# Minibinder variants against UPF0122 protein FN960_11280

The target is UPF0122 protein FN960_11280 from Bacilli.

Target sequence: MLDKTLRMNYLFDFYHSLLTLKQREYMSQYYLDDFSLGEIAEQFEVSRQAVYDNIKRTEAMLEEYENKLRLLEKFEERTRLLTQMKTAIQQNATPDEMQNLIDMIEKLD

Starting binder sequence: GEEEAEEALQRFLLDLLAYFAETSPGFTLESFRRFTAKVEAVYEEYGSEEEHLEIIQRELREGFRDIFFNQ

Backbone model:
Amino acid sequence: MLDKTLRMNYLFDFYHSLLTLKQREYMSQYYLDDFSLGEIAEQFEVSRQAVYDNIKRTEAMLEEYENKLRLLEKFEERTRLLTQMKTAIQQNATPDEMQNLIDMIEKLD
Amino acid sequence: GEEEAEEALQRFLLDLLAYFAETSPGFTLESFRRFTAKVEAVYEEYGSEEEHLEIIQRELREGFRDIFFNQ
């Protein structure tokens, strides 16, 4: 379970190139550089509300990209399966068990 | 307005990528990254201005076709 900030950092990393330049600038300053809404508003000479509204729309768009493309979900599942492979190796899993895990990882691609 | 242009581009990209995810066996992280590089290039050239919306959408549709279907 990821908190909202950590989740948005992952989604931004996966999908930032799909955002407009302004959307990327606001999101990177807010989530990556830790600027306040007021600081961003001052820099870009807009209201705090305009910055907030843009960020909220961008967050919704990142969630929609994830809903369609599921890159973060696949990344999390890949990590889980790789952990299972490490455990299986330590427990002397059979070749069939290892092949099943490999097949599941390949299906994620 | 600027907000309306952003929403239109977002909807366009979502529809385009949803279509691709449903119809193309060639979707990979590599082809996705090639497409996002094209999106960045188009935004750099035209911005996200409402007056360029049709040109941006055309360029992105062509880039989508070239990357995902001309392989």

All structures and outcomes described here are computed predictions, not experimental measurements.

(1) V39W enlarges Val39 in binder helix 2, which rests against target Leu18. Predicted binding is stronger than for the starting design, and this mutant becomes the baseline. Trp39 contacts target Ser17 and hydrogen-bonds to its backbone. Binder Gln10 gains a backbone hydrogen bond with target Tyr65, and binder Leu29 reaches target Phe14 and Leu71. These gains may outweigh contacts lost by binder Glu2 and Glu6.

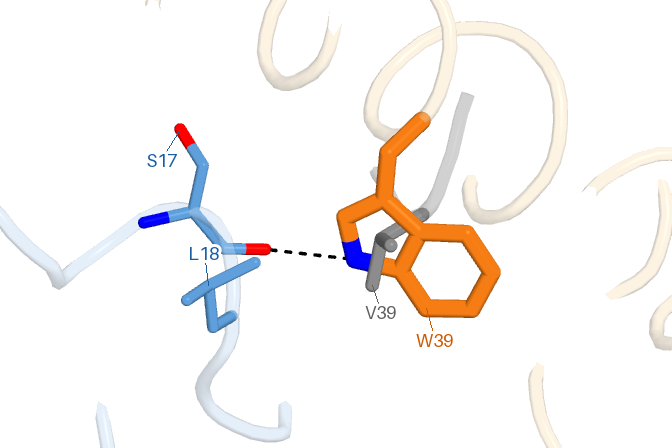
V39W beside target Ser17 and Leu18, with the old side chain gray, the new one orange and target residues blue. In every panel, a dashed line is a polar contact in that particular model; the description keeps to bonds found in a majority of the models.

(2) A21L replaces Ala21 in binder helix 1, which only grazes target Lys68 and Leu69. The predicted interface is far worse than the baseline's. No reliable bound arrangement emerges, possibly because leucine needs more room than this position offers.

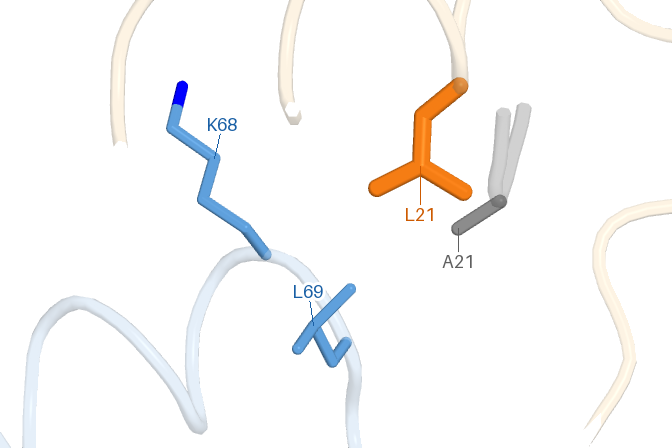
A21L beside target Lys68 and Leu69.

(3) L17I and T28K alter Leu17 in binder helix 1, which contacts target Leu18 and Leu69, and the binder loop's Thr28, which meets target Asp109. Following these edits, predicted binding is greatly reduced. The mutant cannot be placed confidently. Isoleucine's branching near the backbone may fit poorly, but the two effects cannot be separated.

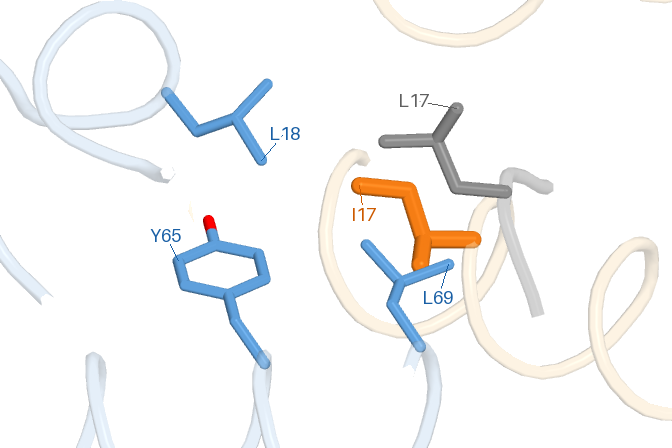
L17I beside target Leu18, Tyr65 and Leu69.

(4) E6W puts an aromatic ring in place of Glu6 in binder helix 1, which lies against target Thr20. The mutant is a predicted regression from the baseline. Trp6 still touches that threonine, and binder Glu40 gains a salt bridge with target Arg24, so the contacts do not explain the decline.

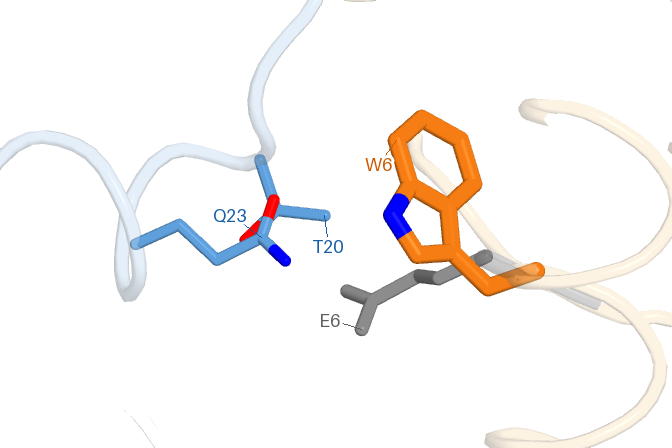
E6W beside target Thr20 and Gln23.

(5) F27V and F32L shrink two binder phenylalanines: Phe27 in the loop, touching target Leu69, and Phe32 in helix 2, touching target Tyr15, Leu18 and Leu71. The edits leave the binder's predicted hold far looser. Its placement is uncertain, and the smaller side chains may cover this hydrophobic patch too thinly.

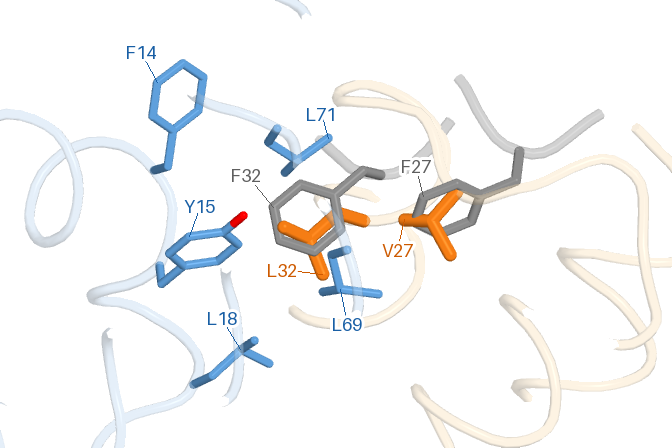
F27V and F32L beside target Phe14, Tyr15, Leu18, Leu69 and Leu71.

(6) F32V and Y43L remove two rings from binder helix 2: Phe32, on that same patch, and Tyr43, against target Leu21. Computed binding strength is far below the baseline's, with no dependable complex. Lost aromatic packing is a plausible cause, though neither edit is tested alone.

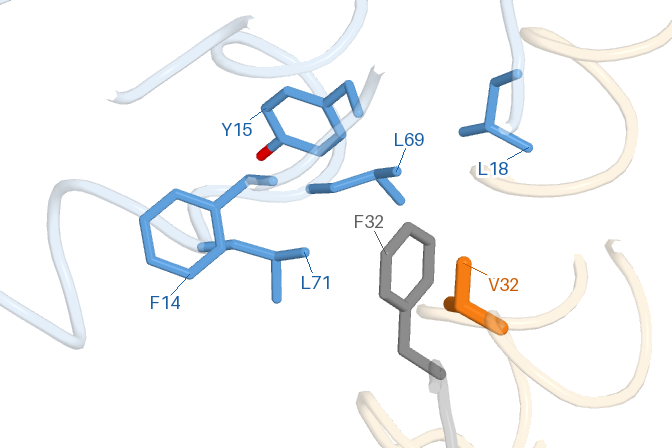
F32V beside target Phe14, Tyr15, Leu18, Leu69 and Leu71.

(7) F27M gives the binder loop a flexible side chain where Phe27 meets target Leu69. The modelled interface is worse than the baseline's. Met27 makes a backbone hydrogen bond with target Lys74, and binder Phe32 takes up the contact with target Leu69. However, binder Gln10 and Leu29 lose their links to target Tyr65 and Leu71, respectively, suggesting that the ring helps seat the binder.

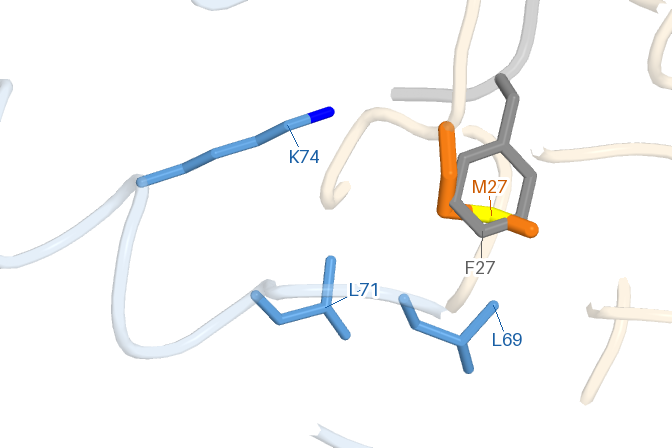
F27M beside target Leu69, Leu71 and Lys74.

(8) L13F enlarges Leu13 in binder helix 1, which lightly brushes target Leu18 and Tyr65. After the edit, predicted binding drops sharply. No trustworthy contacts can be assigned, and the rigid ring may be too bulky for the gap.

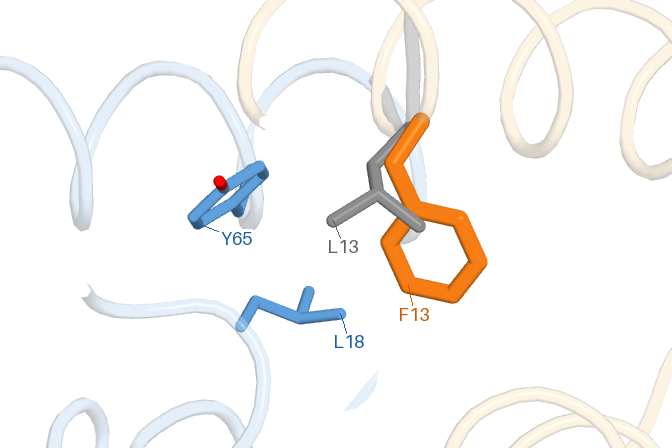
L13F beside target Leu18 and Tyr65.

(9) Q10V replaces Gln10 in binder helix 1, which hydrogen-bonds to target Gln23, touches target Met61 and shares a backbone hydrogen bond with target Tyr65. The prediction is a large step back from the baseline. Val10 touches only target Leu18, and binder Leu14 parts from target Glu64. The likely cost is valine's lack of a hydrogen-bonding side chain.

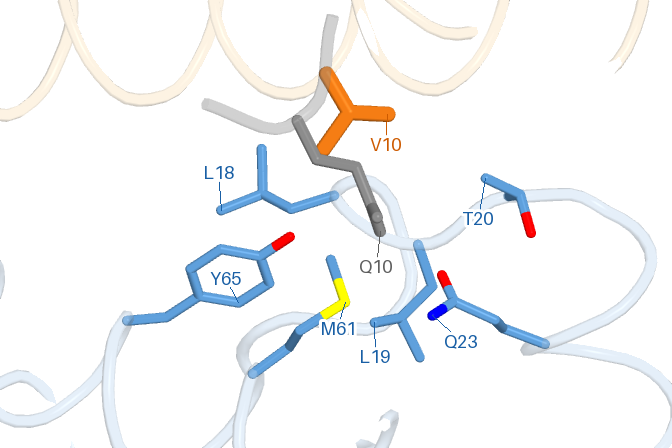
Q10V beside target Leu18, Gln23, Met61 and Tyr65.

(10) L17R introduces a positive charge where binder Leu17 lies against target Leu18 and Leu69. The expected hold on the target is much looser, and no convincing complex forms. Burying arginine between two leucines is probably costly.

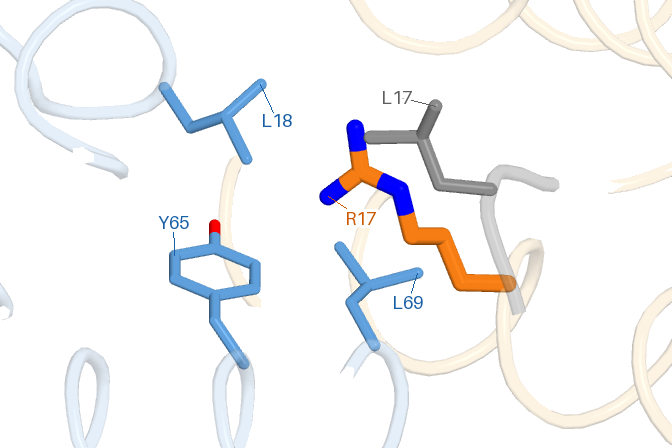
L17R beside target Leu18, Tyr65 and Leu69.

(11) L13M and A18K change two residues of binder helix 1: Leu13, just within reach of target Leu18 and Tyr65, and Ala18, against target Lys68. Predicted binding strength is much lower than for the baseline. The bound geometry is unresolved. Repulsion between the two lysines is plausible, although methionine may also contribute.

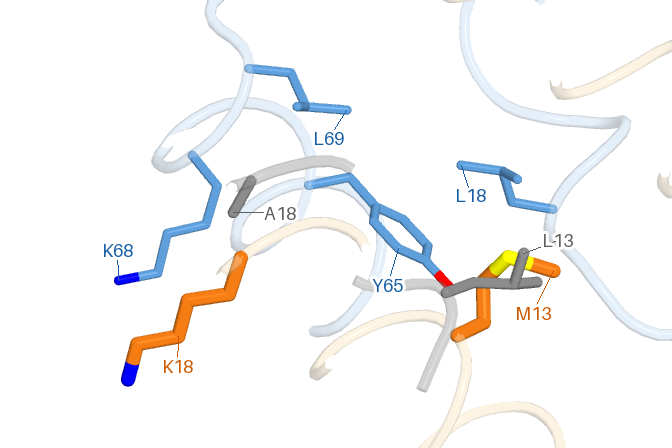
L13M and A18K beside target Leu18, Tyr65, Lys68 and Leu69.

(12) Q10E swaps an acid for the amide of binder Gln10, which engages target Gln23, Met61 and Tyr65. The computed interface is far poorer than the baseline's, and the binder has no reliable position. Glutamate keeps glutamine's shape, so the likely problem is its charge or the loss of a hydrogen-bond donor.

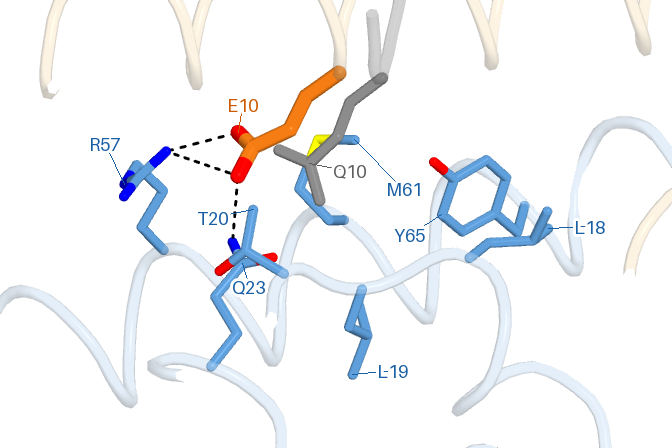
Q10E beside target Gln23, Arg57, Met61 and Tyr65.

(13) L17F and A21M enlarge binder Leu17, against target Leu18 and Leu69, and binder Ala21, at the edge of target Lys68 and Leu69. With both edits, modelled binding is greatly reduced. The new contacts are uncertain. Crowding would agree with the other edits at these positions, but either substitution could be responsible.

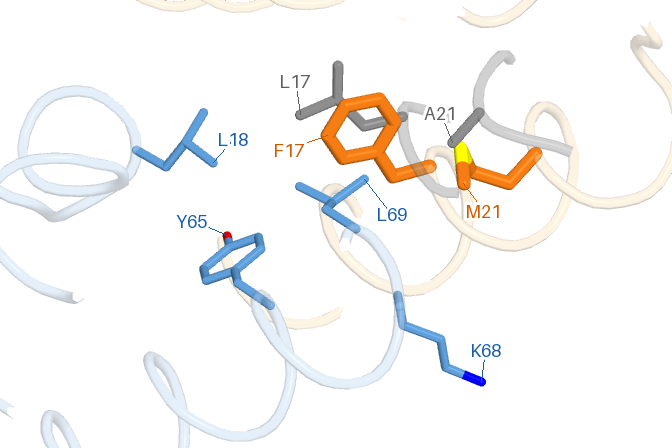
L17F and A21M beside target Leu18, Tyr65, Lys68 and Leu69.

(14) F20A trims Phe20 in binder helix 1, which has no consistent contact with the target. The mutant is a predicted improvement and becomes the baseline, carrying V39W and F20A. Ala20 makes no lasting contact either, but neighbouring binder Ala21 now rests on target Leu69. Removing the ring may let the helix settle closer.

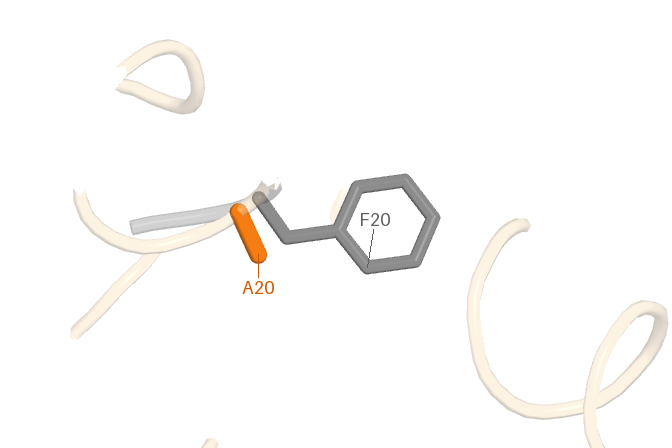
F20A, with no target residue near enough to be drawn.

(15) F32P places proline in binder helix 2, where Phe32 contacts target Tyr15, Leu18 and Leu71. The edit leaves the predicted hold far looser than the new baseline's. No credible binding mode appears, probably because proline both removes the aromatic surface and disrupts the helix.

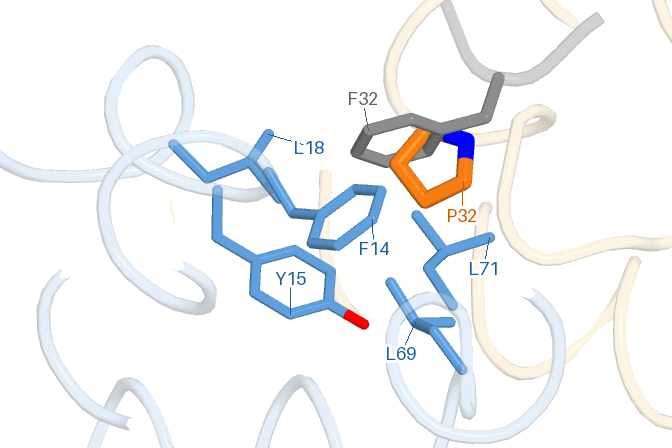
F32P laid onto the baseline's pose, beside target Phe14, Tyr15, Leu18, Leu69 and Leu71.

(16) L14F and F32K alter Leu14 in binder helix 1, against target Glu64 and Tyr65, and binder Phe32, against target Tyr15, Leu18 and Leu71. Expected binding strength falls far below the baseline's. The complex is poorly defined. Lysine probably suits the hydrophobic patch badly, while the effect of L14F alone is unknown.

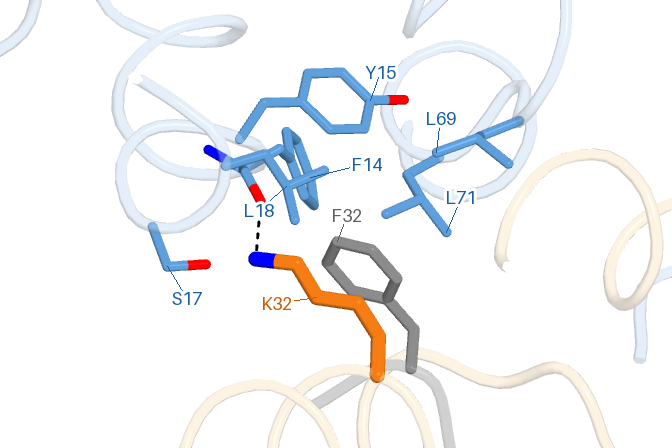
F32K beside target Phe14, Tyr15, Ser17, Leu18, Leu69 and Leu71.

(17) Q10N and W39V shorten binder Gln10 and return binder Trp39 to valine. In the current baseline, the glutamine hydrogen-bonds to target Gln23 and the backbone of target Leu18 and touches target Met61, while the tryptophan engages target Ser17. The predicted interface is better than the baseline's, and both edits are kept. Asn10 retains target Gln23 and Met61 and forms a backbone hydrogen bond with target Tyr65, while Val39 meets target Leu18. Binder Glu2, Glu3 and Glu6 gain polar links to target Lys22, Arg57 and Thr20, respectively. Binder Ala21 and Phe27 leave target Leu69, and binder Thr28 leaves target Asp109. The pair may seat the acidic start of helix 1 more favorably, but neither edit can be credited alone.

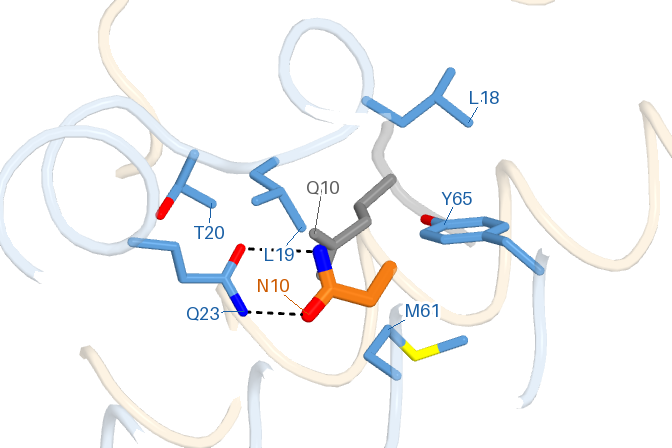
Q10N beside target Leu18, Thr20, Gln23, Met61 and Tyr65.

Mutant 17 is the best design overall. It differs from the start by Q10N and F20A, and is predicted to bind far better, with a confidently modelled interface.

Final binder sequence: GEEEAEEALNRFLLDLLAYAAETSPGFTLESFRRFTAKVEAVYEEYGSEEEHLEIIQRELREGFRDIFFNQ

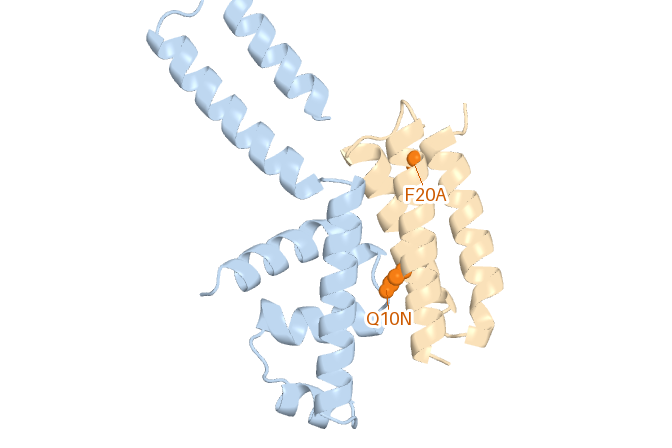
The final complex, with the target pale blue, the binder pale orange and side chains that differ from the start as orange spheres.

The predictions favor a binder that covers target Tyr15, Leu18, Leu69 and Leu71 with closely fitted hydrophobic side chains, chiefly binder Leu17 and Phe32, while binder Leu14 lies along target Met61, Glu64, Tyr65 and Lys68. Binder position 10 does best with a neutral amide that can hydrogen-bond to target Gln23. Around this core, binder glutamates 2, 3, 6 and 40 meet target Lys22, Arg57, Thr20 and Arg24, respectively, and binder Arg11 pairs with target Glu64.

Elsewhere on the binder, the predictions prefer alanine at 20 and 21, leucine at 13 and phenylalanine at 27, and they accommodate valine or tryptophan at 39. They disfavor added bulk at 13 or 21, arginine at 17, valine or glutamate at 10, and tryptophan at 6. Every mutant lacking Phe32 fares far worse, although only proline is tested there alone. Lysine at binder position 18, facing target Lys68, is also suspect, on the evidence of one paired edit.